# A minibinder against the helical face of a TrmH family RNA methyltransferase

The binder covers a largely helical surface of its target, a TrmH family RNA methyltransferase from Spirochaetota, where aliphatic and aromatic side chains lie among charged ones. The target sequence may represent one domain of the protein. Structures and binding outcomes alike are computed, and none has been measured.

Target sequence: MEISRPENGFAADVPYLTAVLRLLAEDTGFSGASAAALSSAWEAFRLAESPVSELSRGELLRRLNGTRHILLAEIGKHPADWDFIDHGGRLDQSQRRVFPGVAVYLEDIRSPFNVGAMFRTAESFGAETLLLSPLCADPGHPRAERTAMGCIAVLPWERVPLEELPGPVFALETGGTPLADFNFPLRGTAIVGSEELGVSPGALALADQSLGRVSIPVYGAKGSLNAGVAFGIVMQAWAFSLSQRRS

Starting binder, 72 residues: GMTIKEAKKLVKKIKNKDELKAEFKKTYKEYKSSKGLERKEALESHLLFAIVALQNPEFAEQLDILEDVFKV

Each mutant is compared with the current lead, the best design up to that point, beginning with the starting binder.

## Binder helix 3 and its surroundings

Relative to the current lead, Q55S gives an equivalent predicted binder. Gln55, on binder helix 3, forms a backbone hydrogen bond with target Arg57 and rests against Leu61 and Phe84. Serine only grazes target Leu61, which suggests that the longer side chain's contacts contribute little. Gln55 stays.

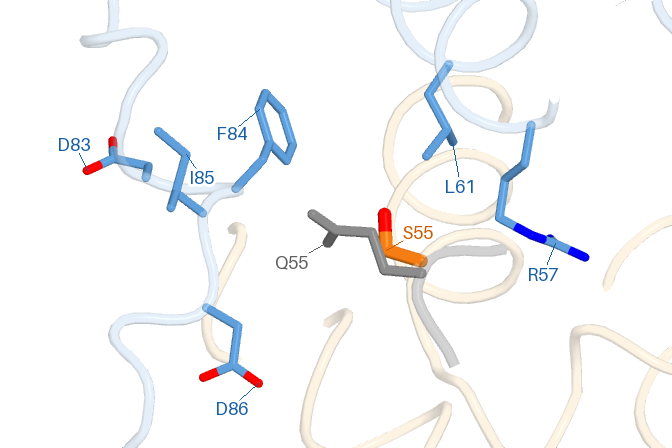
Q55S near target Arg57, Leu61 and Phe84, with the old side chain gray, the new one orange and target residues blue. Each close-up shows one of several predicted models, with close polar atoms joined by dashes; the text counts only contacts that most of the models share.

Predicted affinity for E44W is severely compromised. Binder Glu44 forms a salt bridge with target Arg68 and lies against Leu71, Leu72 and Ile75, whereas the mutant cannot be placed reliably on the target. Tryptophan removes the charge pairing and is probably too bulky for this site. The change is dropped.

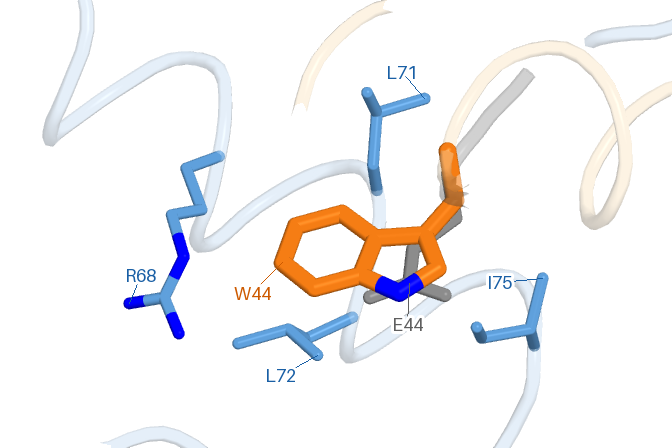
E44W among target Arg68, Leu71, Leu72 and Ile75.

With I4L and F24E together, modelled binding deteriorates. In the lead, Ile4 on binder helix 1 meets target Asp83 and Phe84, and Phe24 on helix 2 meets target Tyr16. The mutant yields no dependable complex. Replacing an aromatic contact with a carboxylate is a plausible cost, but the two changes are not separated, and neither is kept.

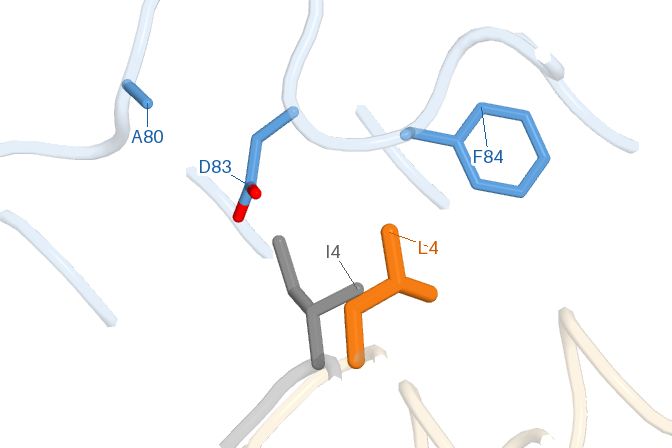
I4L beside target Ala80, Asp83 and Phe84.

In predicted binding, the Q55G mutant is essentially unchanged. Glycine gives up the contacts with target Arg57 and Phe84 and only brushes Leu61. Binder Ile4 also loses target Asp83, while binder Leu48 and Ile51 lose target Phe84. As with serine, this edge of the interface appears dispensable. The lead retains Gln55.

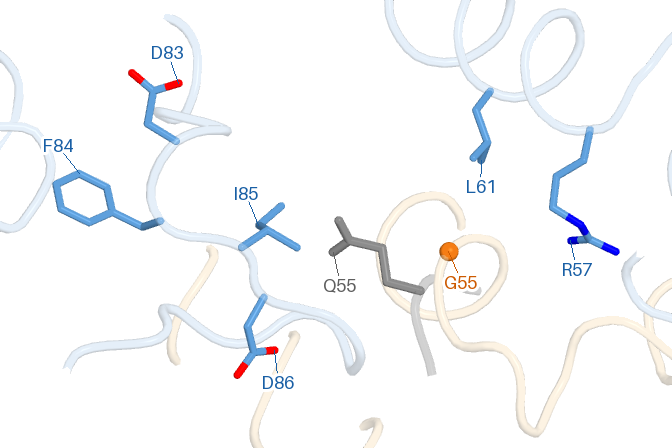
Q55G near target Arg57, Leu61, Asp83 and Phe84.

Compared with the current lead, H46F with L47M makes a far poorer predicted binder. Binder His46 hydrogen bonds to target Tyr16, and binder Leu47 sits among target Val20, Thr67 and Arg68. No reliable bound arrangement emerges for the mutant. Phenylalanine cannot make that hydrogen bond, and flexible methionine may fit less well than leucine, so either could be responsible. Both are discarded.

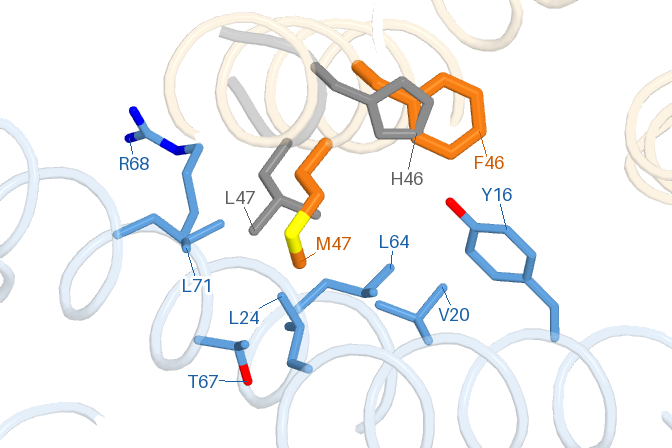
H46F and L47M with target Tyr16, Val20, Thr67 and Arg68.

## Binder helix 4 and the preceding loop

Computed affinity for L66I is about the same as the lead's. Both isomers lie against target Tyr16 from binder helix 4, so this contact seems indifferent to where the side chain branches. Leu66 stays.

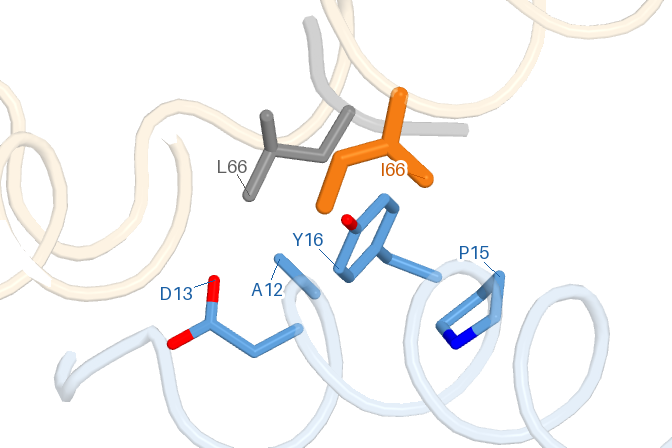
L66I beside target Pro15 and Tyr16.

With E61G and F70L, predicted binding improves greatly over the current lead. Binder Glu61 has no persistent target contact, whereas Gly61 makes a backbone hydrogen bond with target Asp13. Binder Phe70 spans target Tyr16, Ala19, Val20 and Leu23, and the smaller leucine keeps Tyr16 and Ala19.

Elsewhere, binder His46 settles against target Tyr16 and Val20, and binder Leu54 reaches target Asp13. Binder Ile4, Leu43 and Leu48 lose target Asp83, Leu71 and Phe84, respectively. A more flexible loop, less bulk at position 70, or both may let the binder seat better. The double mutant becomes the lead.

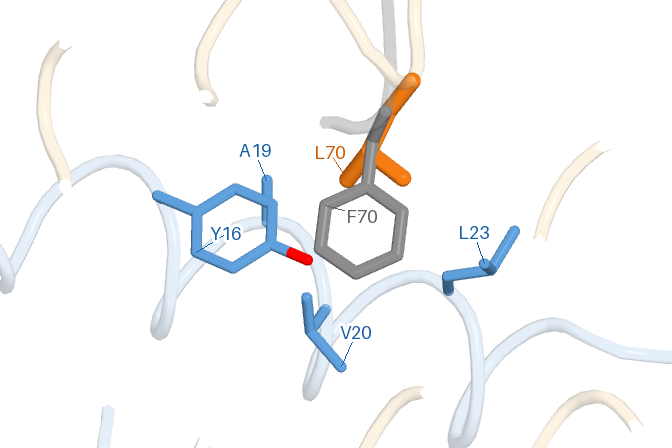
F70L against target Tyr16, Ala19, Val20 and Leu23.

In modelled binding, the G61D mutant is strongly impaired. Aspartate loses the backbone hydrogen bond with target Asp13 and finds no lasting partner. Binder Phe24, His46 and Leu54 lose target Tyr16, Val20 and Leu17, respectively, although binder Leu43 gains target Leu71 and binder Leu47 gains target Val20. A carboxylate held so close to the backbone may repel target Asp13 or distort the loop. Gly61 is retained.

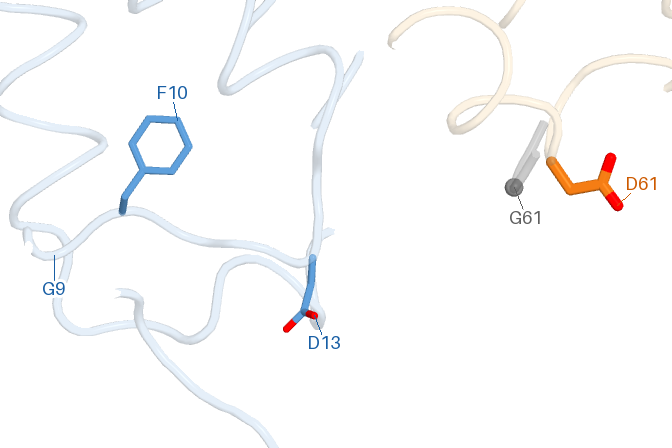
G61D near target Gly9, Phe10 and Asp13.

## The contact faces of binder helices 3 and 4

Relative to the current lead, L43A makes a better predicted binder. Binder Leu43 contacts target Leu24 and Phe30, whereas alanine only skims target Leu24 and Leu71. The contacts alone do not explain the gain, though a smaller side chain may relieve crowding. Ala43 is carried forward.

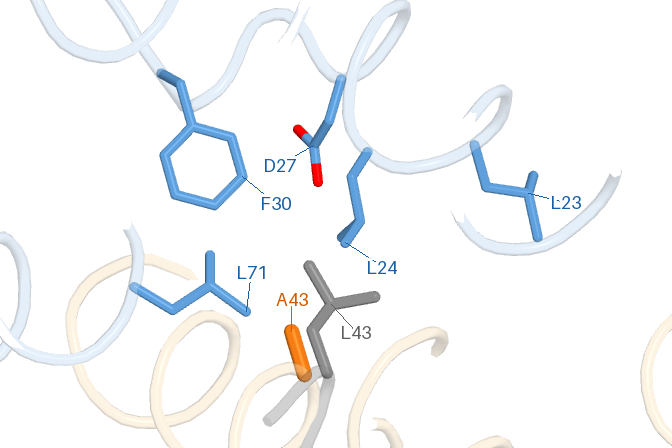
L43A among target Leu24, Phe30 and Leu71.

Expected affinity for L70I is essentially unaltered. In this lead, binder Leu70 reaches target Tyr16, Ala19, Val20 and Leu23, and isoleucine covers the same residues. Either aliphatic shape seems to suit this hydrophobic patch, and Leu70 stays.

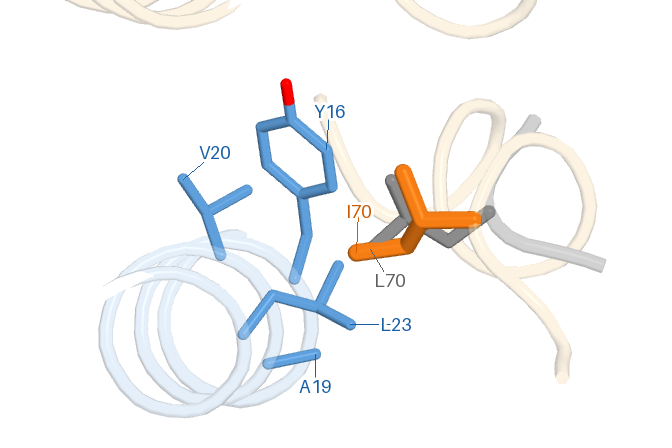
L70I against target Tyr16, Ala19, Val20 and Leu23.

With E67D, computed binding holds steady. Binder Glu67 leans on target Tyr16, which the shorter aspartate scarcely reaches. That contact appears to matter little, and the lead keeps Glu67.

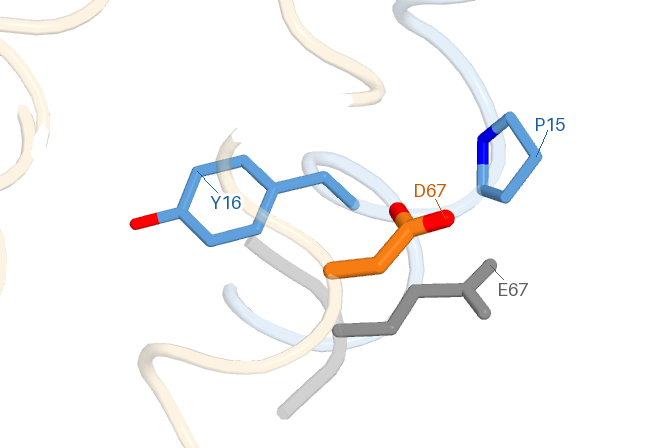
E67D beside target Pro15 and Tyr16.

In predicted binding, the mutant carrying K40Q and L47S is severely impaired. Binder Lys40 lies against target Phe30 and forms a salt bridge with target Glu74, while binder Leu47 contacts target Thr67 and Arg68. The mutant has no trustworthy placement. Glutamine removes the positive charge and serine removes hydrophobic bulk, and either loss could undermine helix 3's hold. Neither change is kept.

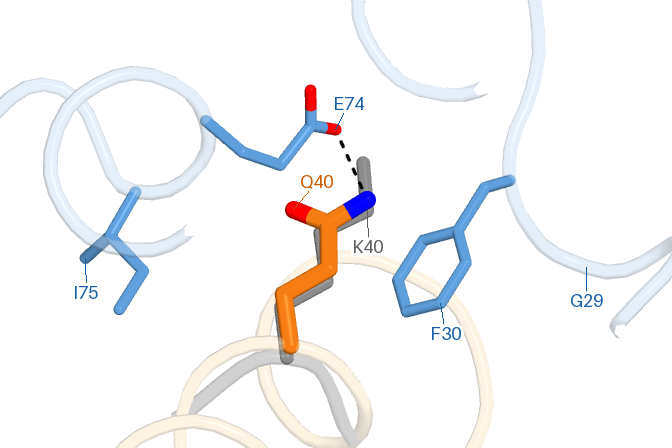
K40Q near target Phe30, Glu74 and Ile75.

## Binder helix 2 and the edges of the site

Against the current lead, G1W with Y31M gives a poorer predicted binder. Binder residue 1 stays marginal, grazing target Lys77 as glycine and target Leu72 and Ile75 as tryptophan. Binder Tyr31 hydrogen bonds to target Asp27, whereas methionine only brushes target Leu23 and Leu24. Binder Leu63 also loses target Tyr16. The missing hydrogen bond is a likely cause, although the tryptophan cannot be excluded. Both changes are dropped.

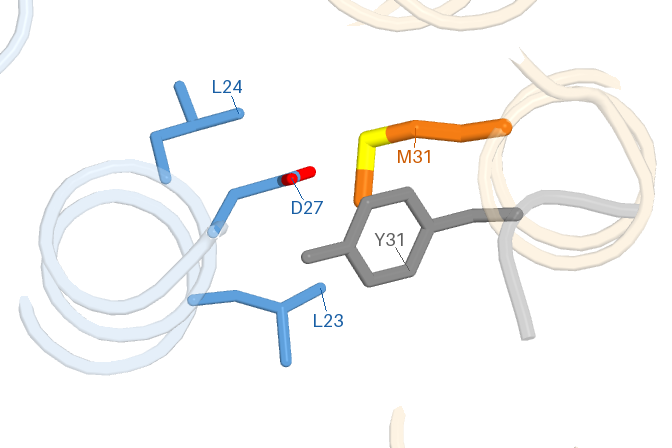
Y31M beside target Leu23, Leu24 and Asp27.

Predicted affinity for Y28M with L63F is improved. Binder Met28 meets target Leu23, as the tyrosine does. Binder Phe63 preserves leucine's backbone hydrogen bond with target Asp13 and its packing against Asp13 and Tyr16, and extends to target Leu17.

Binder Tyr31, Leu47 and Ile51 gain target Leu24, Leu71 and Leu61, respectively, while binder Leu54 loses target Leu17 and binder Leu70 loses target Val20. The larger ring may fill the space by target Leu17 more fully, but its effect is not isolated from the methionine's. Both changes enter the lead.

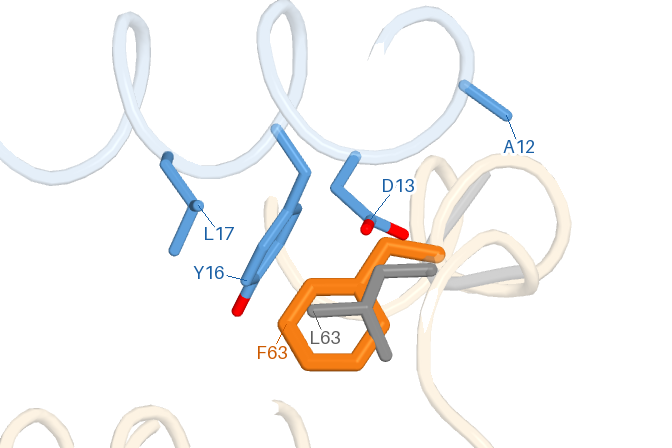
L63F near target Asp13, Tyr16 and Leu17, with the old binder superimposed on the new pose.

With G61E, modelled binding holds steady against the current lead. Glutamate, the starting residue, now keeps the backbone hydrogen bond with target Asp13 and also touches target Phe10. Glycine therefore seems unnecessary in this background, and charge alone is unlikely to explain the aspartate result. Glutamate's extra length may carry its carboxylate clear, although the surrounding binder also differs. Gly61 stays.

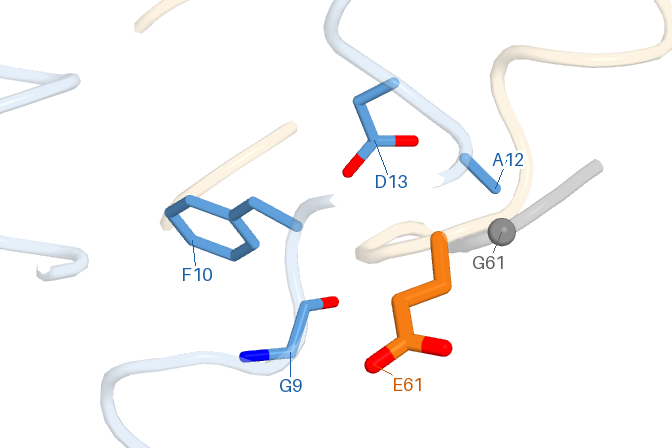
G61E near target Gly9, Phe10, Ala12 and Asp13.

## The interface as a whole

The best design combines Y28M, L43A, E61G, L63F and F70L. It is predicted to bind far better than the start, and its interface is modelled with confidence.

Final sequence: GMTIKEAKKLVKKIKNKDELKAEFKKTMKEYKSSKGLERKEAAESHLLFAIVALQNPEFAGQFDILEDVLKV

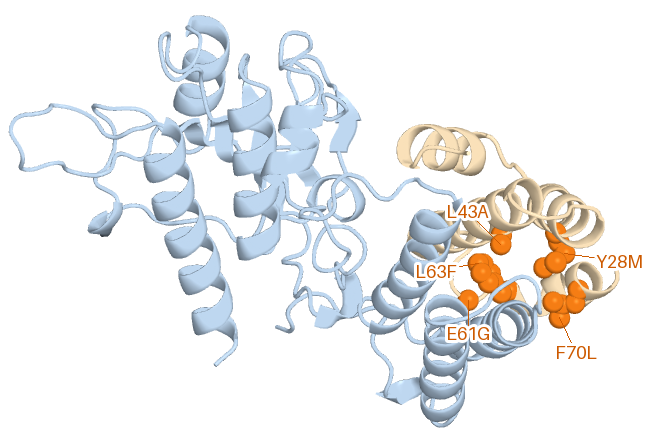
The final complex, with the target pale blue, the binder pale orange and side chains that differ from the start shown as orange spheres.

The predictions favor a binder whose helix 3 combines complementary charges with hydrophobic packing. Binder Arg39, Lys40 and Glu44 pair with target Asp27, Glu74 and Arg68, respectively, while aliphatic Leu47 and Ile51 cover the target helix around Arg68. They also favor keeping hydrogen-bonding side chains at binder His46 and Tyr31, facing target Tyr16 and Asp27, and an aromatic ring at binder Phe24. Of these positions, only Glu44 is changed alone, and Arg39 and Ile51 are supported by contacts only.

Elsewhere on the binder, the predictions favor a small residue at 43, phenylalanine at 63 together with methionine at 28, and leucine or isoleucine at 70 alongside a loop whose backbone bonds to target Asp13. Binder positions 55, 66 and 67 tolerate the substitutions examined. The predictions argue against tryptophan at 44 and aspartate at 61 and, on the evidence of paired changes, against placing a charge at 24 or giving up Tyr31, Lys40, His46 or Leu47.